Biochemist: The target is a plasmid stabilization system protein, and the starting design is an 89-residue minibinder.

Target: MKGRPVIPRAVARQDIESAVEHYLNEDAEKAALGLIDELEKVFGLLARHPESGSSRYAHELDLPGLRSWPLKRYPYLIFYVVRADHIDVWRVLHAMQDIPAWMTEGD

Starting design: SSSYEGVDYFKAFGDFLDLFNELLIEKVSKIIGDPEEAREKAEVLGDFNFARIHKLFVKILMKGPRLSGKELFEYYSDDVEKVADEIVN

Structure prediction before any mutation:
Amino acid sequence: MKGRPVIPRAVARQDIESAVEHYLNEDAEKAALGLIDELEKVFGLLARHPESGSSRYAHELDLPGLRSWPLKRYPYLIFYVVRADHIDVWRVLHAMQDIPAWMTEGD
Amino acid sequence: SSSYEGVDYFKAFGDFLDLFNELLIEKVSKIIGDPEEAREKAEVLGDFNFARIHKLFVKILMKGPRLSGKELFEYYSDDVEKVADEIVN
């Protein structure tokens, strides 16, 4: 089973760009490239095994169907919803800074 | 505002991505005779391969960190063409 295409929304693309730029601005070029490498790998896993992501935040945010998948080496979570024909990536957020702020915004 | 090696990251990637998408249209047009269908297919391919295209951009940015998105696209055209071919084929 090849899985469904993983398509980040515009805001999720901006989240990814901001995360990569953050590491580049900190002179952490190896970490910036490593982040993209891990994202590409995790998107592959999401494509094949989308139901394995956590539903932890679905209740807290009152967003039925929302799942999250943590990066292993970076403090980021991918937030997504499984659609019939693709994996709908909503956000890629820093666990310590961006998720708390997102929760207080009331969505 | 933040800038890696004096480069506006969002502008550089945006300019690079615009050029990359035009390259995808050019390559798909050689396969699909209908220009409107070719353009639509190329846009879908670009969206589906966002992470791969972004990875390419960062790799070549690290090779020429003071270059604009257009300069990166042009100076590293062999790398760009290889990835575009992989996406289309």

How does the binder sit?

Structural biologist: Nothing here is measured in a lab; the structures and the effect of each substitution are computer predictions. The binder's opening loop and first helix lie along the target from E17 to E29. Its second helix covers the target's hydrophobic I16, V20, L33, I36 and F43, with acidic D37 and E40 alongside. Each step is made from the best design so far, the reference, and compared with it.

Biochemist: What does F48Y do? In the binder's second helix, F48 rests against the target's P5.

Structural biologist: Predicted binding is essentially unchanged, so F48 stays. The tyrosine touches the target's I7 as well as P5, but that contact seems to add little, perhaps because either ring covers this patch adequately.

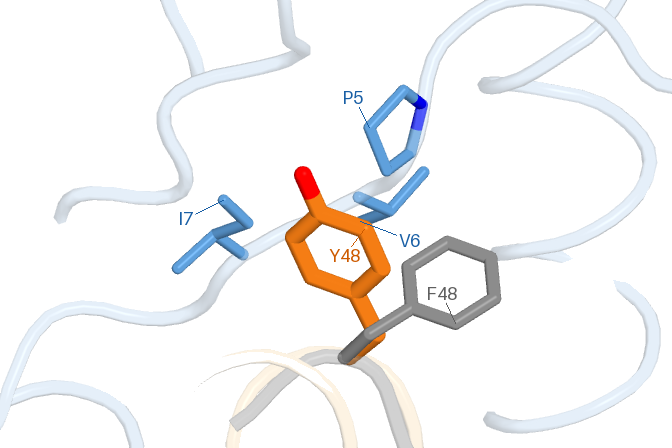
F48Y beside target P5, V6 and I7, with the old side chain gray, the new one orange and target residues blue. In every panel, a dashed line is a polar contact in that particular model; only those that persist from model to model count as bonds in the text.

Biochemist: And V58L/M62K, further along that helix? V58 touches the target's I36, and M62 its E29 and L33.

Structural biologist: Computed binding goes down, and the pair is dropped. The variant has no reliable placement on the target. Leucine may fit differently, or lysine may suit the target's L33 less well than methionine does, but the effects cannot be separated.

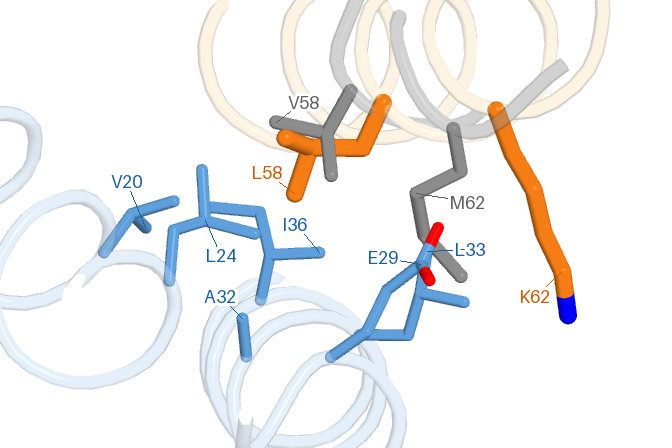
V58L/M62K near target V20, L24, E29, L33 and I36.

Biochemist: Y9, in the binder's first helix, lies against the target's E17, E21 and L24. What about Y9F/F48S, which also changes the ring on target P5?

Structural biologist: It scores far below the reference, with no trustworthy bound structure. The binder loses a hydroxyl at one site and a whole ring at the other, and either loss could be responsible.

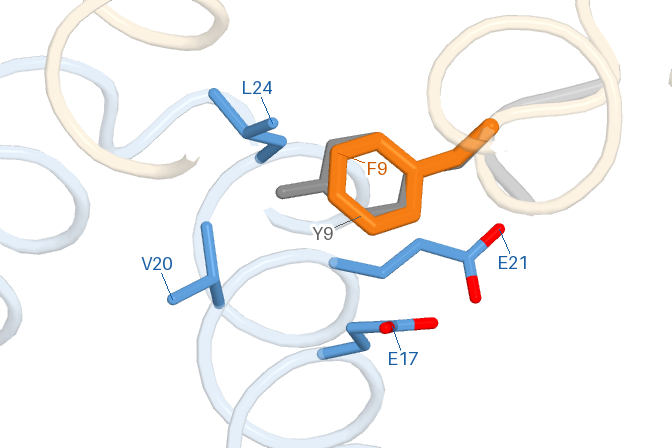
Y9F, overlaid on the earlier design's pose, with target E17, V20, E21 and L24.

Biochemist: What if that same tyrosine alone changes, as in Y9D?

Structural biologist: Predicted binding is sharply reduced, and the binder's position becomes uncertain. Aspartate probably leaves the target's L24 uncovered while bringing a negative charge close to its E17 and E21.

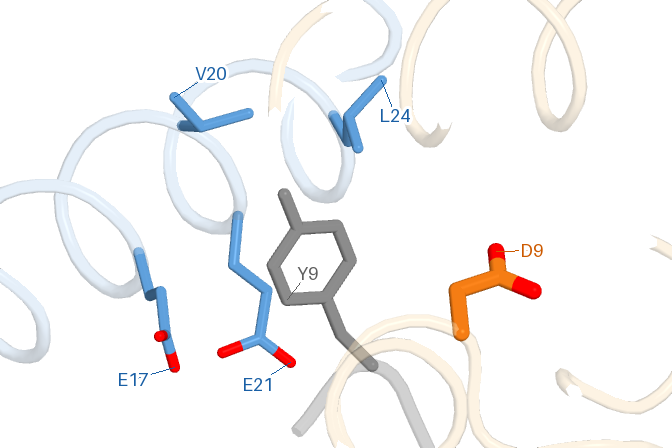
Y9D beside target E17, V20, E21 and L24.

Biochemist: How about Y9H/R52E? Besides the tyrosine, that changes a second-helix arginine that only grazes the target's E40.

Structural biologist: This step is expected to hurt badly, and it yields no dependable contacts. Histidine may be too small and polar to stand in for tyrosine, while the new glutamate could be repelled by the target's E40.

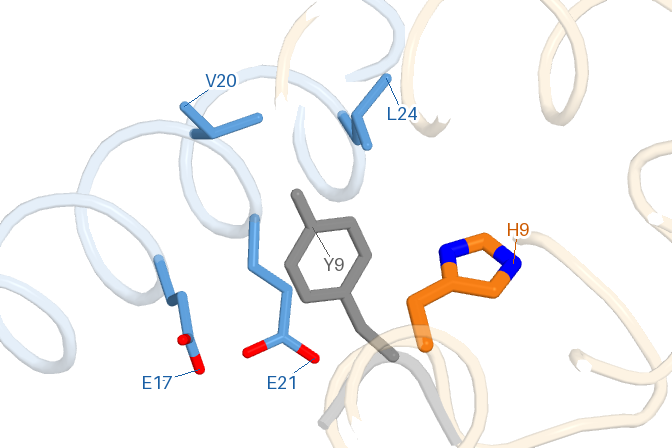
Y9H, superimposed on the earlier design's pose, near target E17, V20, E21 and L24.

Biochemist: And Y9S by itself, replacing the ring between the target's glutamates and L24?

Structural biologist: Computed binding drops steeply, with no clear docking arrangement. Serine is neutral and keeps a hydroxyl, so charge repulsion is not needed to explain a loss here. The tyrosine's size and reach probably matter.

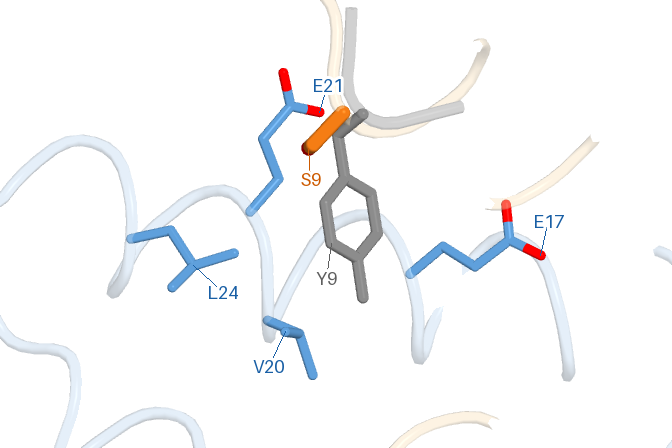
Y9S with target E17, V20, E21 and L24.

Biochemist: In the second helix, A51 touches the target's F43, and M62 its E29 and L33. What comes of A51W/M62H?

Structural biologist: It scores about level with the starting design, which remains the reference. W51 reaches the target's I16, I36, L39, E40 and F43, while H62 keeps only E29. Binder H54 and K55 gain contacts with target I36 and L33, respectively. However, binder Y4 loses its hydrogen bonds to target N25 and E29, and F48 leaves target P5. The gains and losses may cancel.

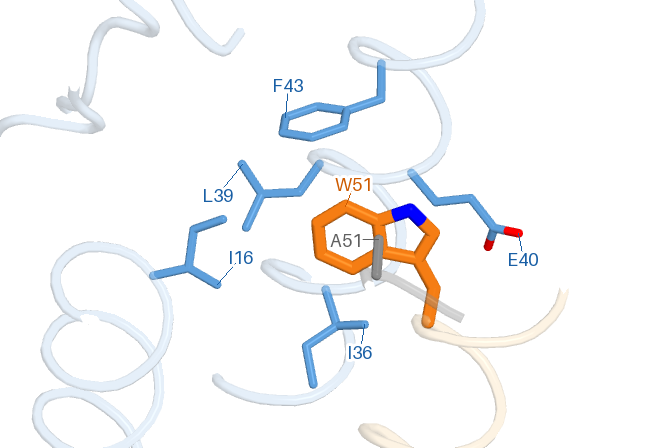
A51W among target I16, I36, L39, E40 and F43.

Biochemist: What about S3Q/Y9N? S3, in the opening loop, just brushes the target's E21 and N25, while Y9 covers its E17, E21 and L24.

Structural biologist: Predicted binding is greatly reduced, and the binder cannot be placed with confidence. Losing the ring is the likelier cause, given the single substitutions at position 9, though the glutamine's part is unknown.

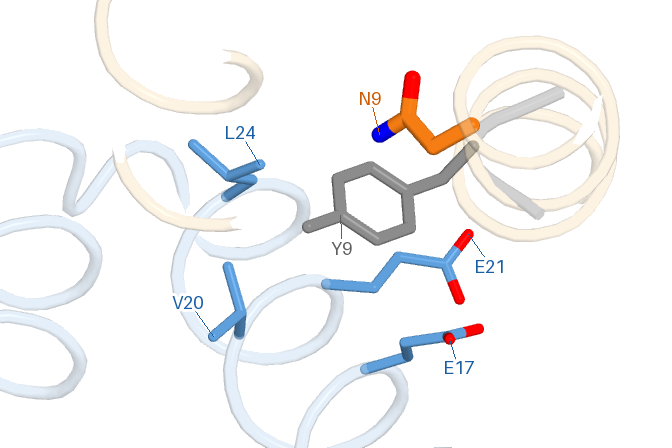
Y9N, laid over the earlier design's pose, beside target E17, V20, E21 and L24.

Biochemist: Y9K/K55N changes that tyrosine along with a second-helix lysine, which lies on the target's I36 and forms salt bridges with its D37 and E40. How does it fare?

Structural biologist: It falls far below the reference, without a credible bound pose. Lysine at position 9 might seem suited to the target's glutamates, but any attraction apparently fails to offset removing both the ring and the charge at position 55.

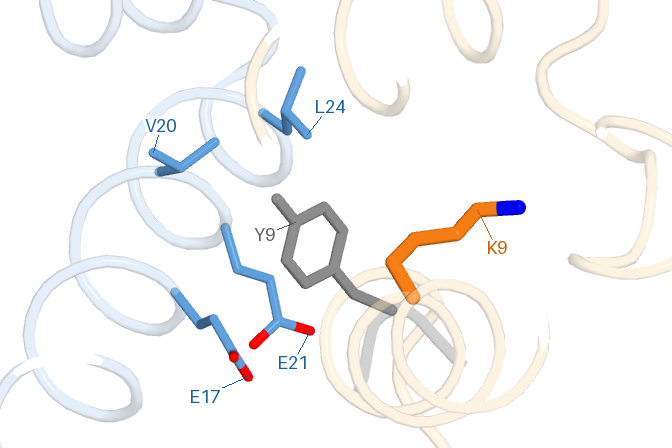
Y9K, overlaid on the earlier design's pose, near target E17, V20, E21 and L24.

Biochemist: And Y9G/K59Q, involving the same tyrosine and a second-helix lysine that leans on the target's L33?

Structural biologist: Computed binding goes far down, leaving the contacts unresolved. Glycine removes the side chain and may loosen the first helix too. Whether K59Q adds to the loss is unclear.

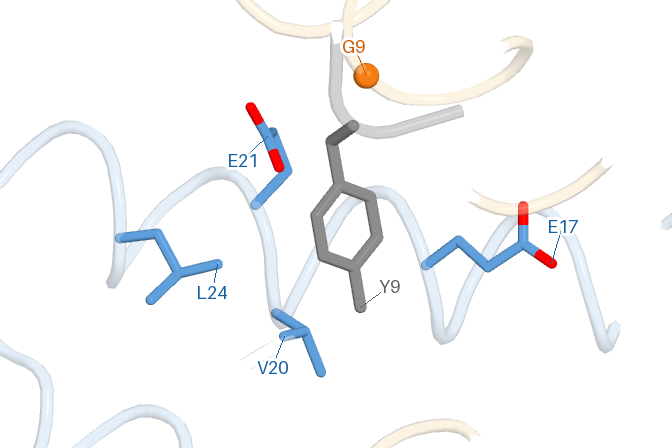
Y9G beside target E17, V20, E21 and L24.

Biochemist: What happens with S3K, at the loop serine that skims the target's E21 and N25?

Structural biologist: Predicted binding is greatly improved, and this becomes the reference. K3 forms a salt bridge with the target's E29 and a backbone hydrogen bond to its D27. Binder H54 gains target I36, although Y4 loses its backbone bond to target N25 and K55 its bridge to target E40. A long, positive side chain probably anchors the loop to this acidic patch.

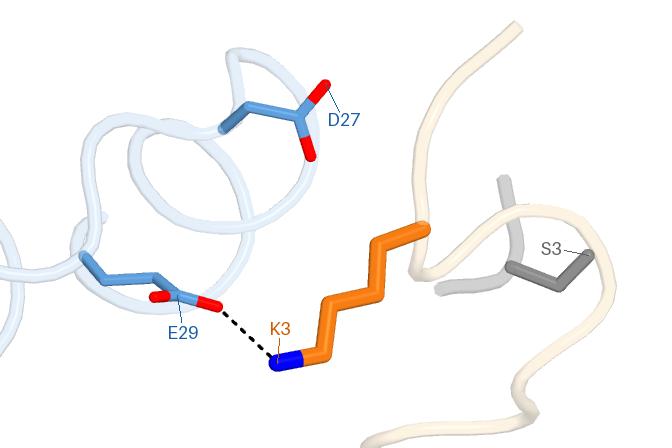
S3K with target D27 and E29, the old binder superimposed on the new pose.

Biochemist: In this reference, the second helix's F50 contacts the target's R13, and A51 its E40. What does F50M/A51P do?

Structural biologist: Computed binding hardly moves, so neither is kept. M50 still meets the target's R13, P51 touches its E40 and F43, and binder D47 picks up target I7. Proline usually strains a helix, so the added packing may offset such a cost.

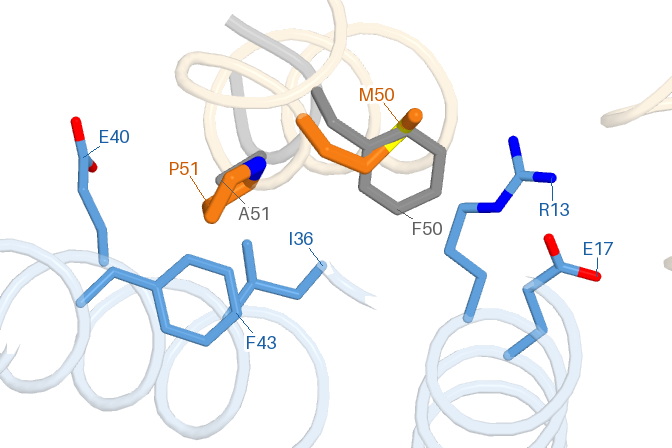
F50M/A51P near target R13, E17, I36, E40 and F43.

Biochemist: And H54I/K55H in that helix? H54 sits against the target's I16, E17, V20 and I36, while K55 pairs with its D37.

Structural biologist: Together they are expected to hurt a great deal. I54 retains only the target's E17. H55 lies on target I36 and hydrogen-bonds to D37 and E40, replacing the salt bridge. Contacts shift elsewhere too, with binder Y9 leaving target E17 and V58 leaving target L24. Thinner packing at position 54 is a plausible cause, though neither substitution is tested alone.

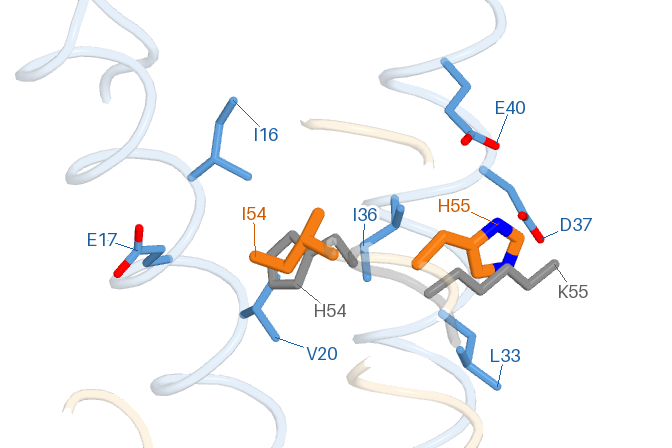
H54I/K55H among target I16, E17, V20, I36, D37 and E40.

Biochemist: What about S2Q/F10W? Loop residue S2 hydrogen-bonds to the target's D27 and N25 backbone, and F10, in the first helix, rests on its E17 and S18.

Structural biologist: The pair scores far below the reference. W10 adds contact with the target's Q14 and a hydrogen bond to its E21, but Q2 scarcely reaches target D27. The backbone bond to D27 also passes from binder K3 to S1. Disturbing the loop may cost more than the larger ring supplies.

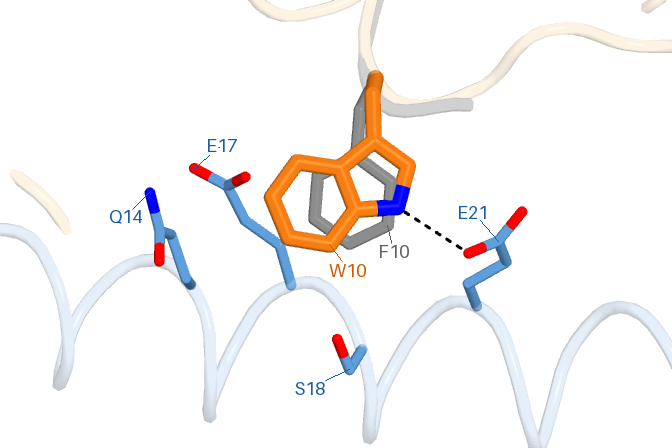
F10W beside target Q14, E17, S18 and E21.

Biochemist: Y4, in the loop, lies on the target's L24 and E29 and hydrogen-bonds to the latter, while Y9 still covers its E17, E21 and L24. How does Y4W/Y9F compare?

Structural biologist: Predicted binding is reduced. W4 keeps those contacts and adds a hydrogen bond to the target's L24 backbone, but F9 loses target E17. Binder K3 also loses its bond to target D27, and H54 its contact with target I36. Both variants containing Y9F fare worse, hinting that the hydroxyl matters, but each carries another substitution.

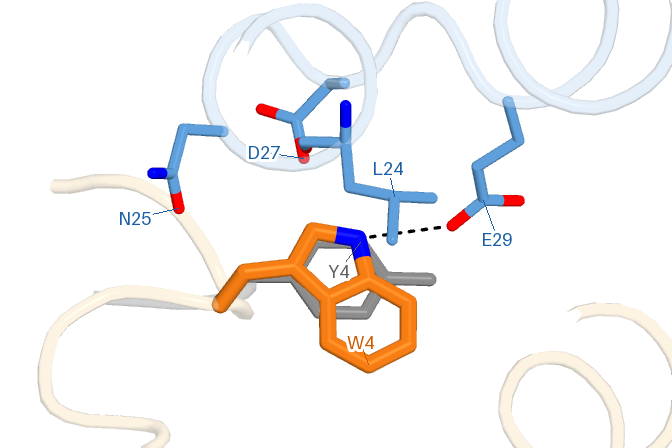
Y4W with target L24, N25, D27 and E29.

Biochemist: And K3N, at the loop lysine that bridges to the target's E29 and bonds through its backbone to target D27?

Structural biologist: Computed binding goes down, so K3 stays. Asparagine preserves the backbone bond but loses the salt bridge, which suggests that the charge pairing itself contributes.

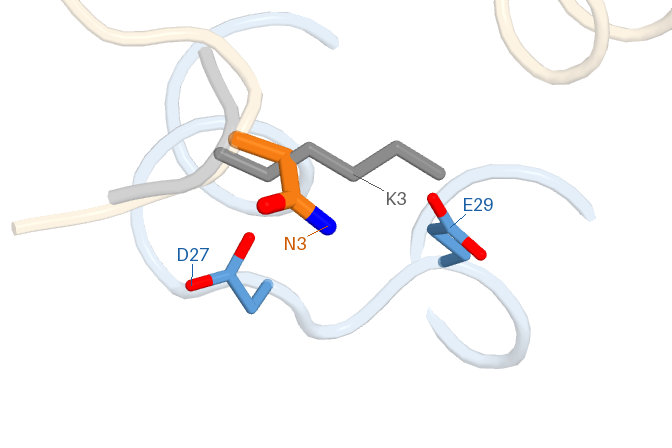
K3N beside target D27 and E29.

Biochemist: What does G64E do, in a binder loop with no consistent target contact?

Structural biologist: It is expected to make little difference and is not carried forward. The glutamate finds no stable partner either, presumably because it lies too far from the target.

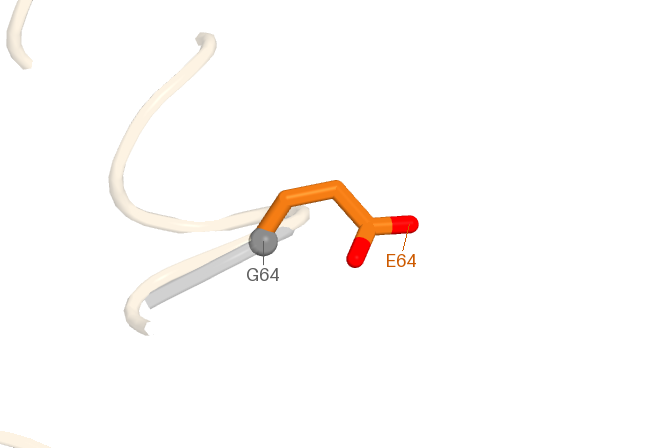
G64E, with no target residue near enough to be drawn.

Biochemist: How about F13I/A51L? F13, in the first helix, touches the target's E17, and A51, in the second, its E40.

Structural biologist: Computed binding goes up strongly, making this the reference. I13 keeps the contact with target E17, while L51 nestles against the target's I16, L39, E40 and F43. Binder F50 also gains target P8 and I16. Leucine probably fills a hydrophobic hollow that alanine leaves open. Tryptophan reaches the same residues in A51W/M62H with no net gain, so fit may matter more than bulk, but a contribution from F13I cannot be excluded.

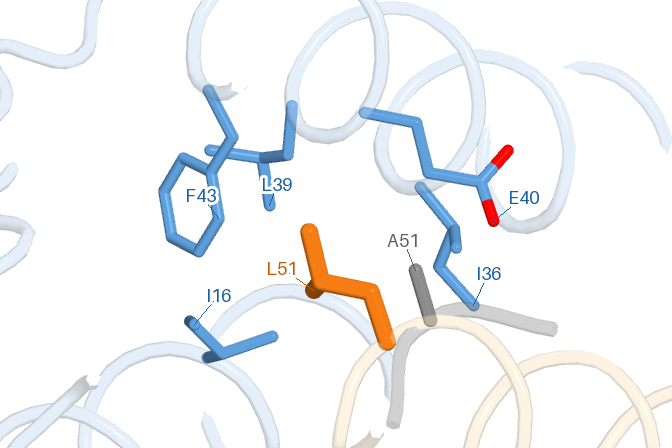
A51L among target I16, I36, L39, E40 and F43.

Biochemist: Which design comes out best overall?

Structural biologist: The one carrying S3K/F13I/A51L, which has a confidently modelled interface and predicted binding far above the start.

Final design: SSKYEGVDYFKAIGDFLDLFNELLIEKVSKIIGDPEEAREKAEVLGDFNFLRIHKLFVKILMKGPRLSGKELFEYYSDDVEKVADEIVN

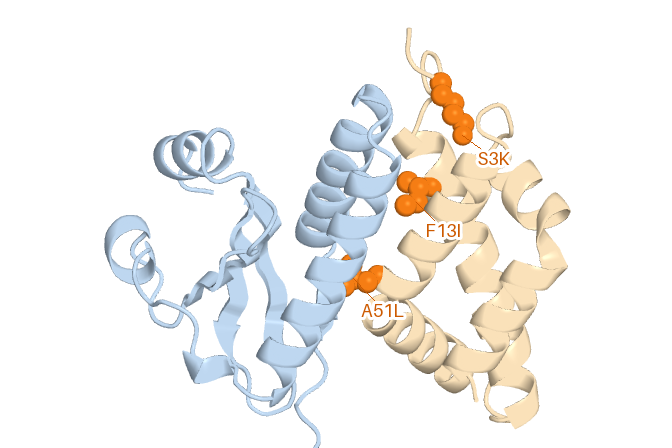
The whole final complex, with the target pale blue, the binder pale orange and the S3K/F13I/A51L side chains as orange spheres.

Biochemist: So what does this target want from a binder?

Structural biologist: The predictions favor hydrophobic packing bordered by partners for the target's acidic residues. The clearest evidence is for lysine at binder position 3, pairing with target E29, and tyrosine at position 9, spanning target E17, E21 and L24. They also favor leucine at 51, against target I16, L39 and F43, together with isoleucine at 13. Paired substitutions give more tentative support for keeping the binder's hydrogen-bonding S2 and Y4, its closely packed H54, its positive K55 and its nonpolar V58 and M62.

Tyrosine at binder position 48 and glutamate at 64 appear tolerated. The changes to avoid are small or charged replacements for Y9, loss of the charge at position 3, and probably anything that gains local contacts while unsettling the opening loop.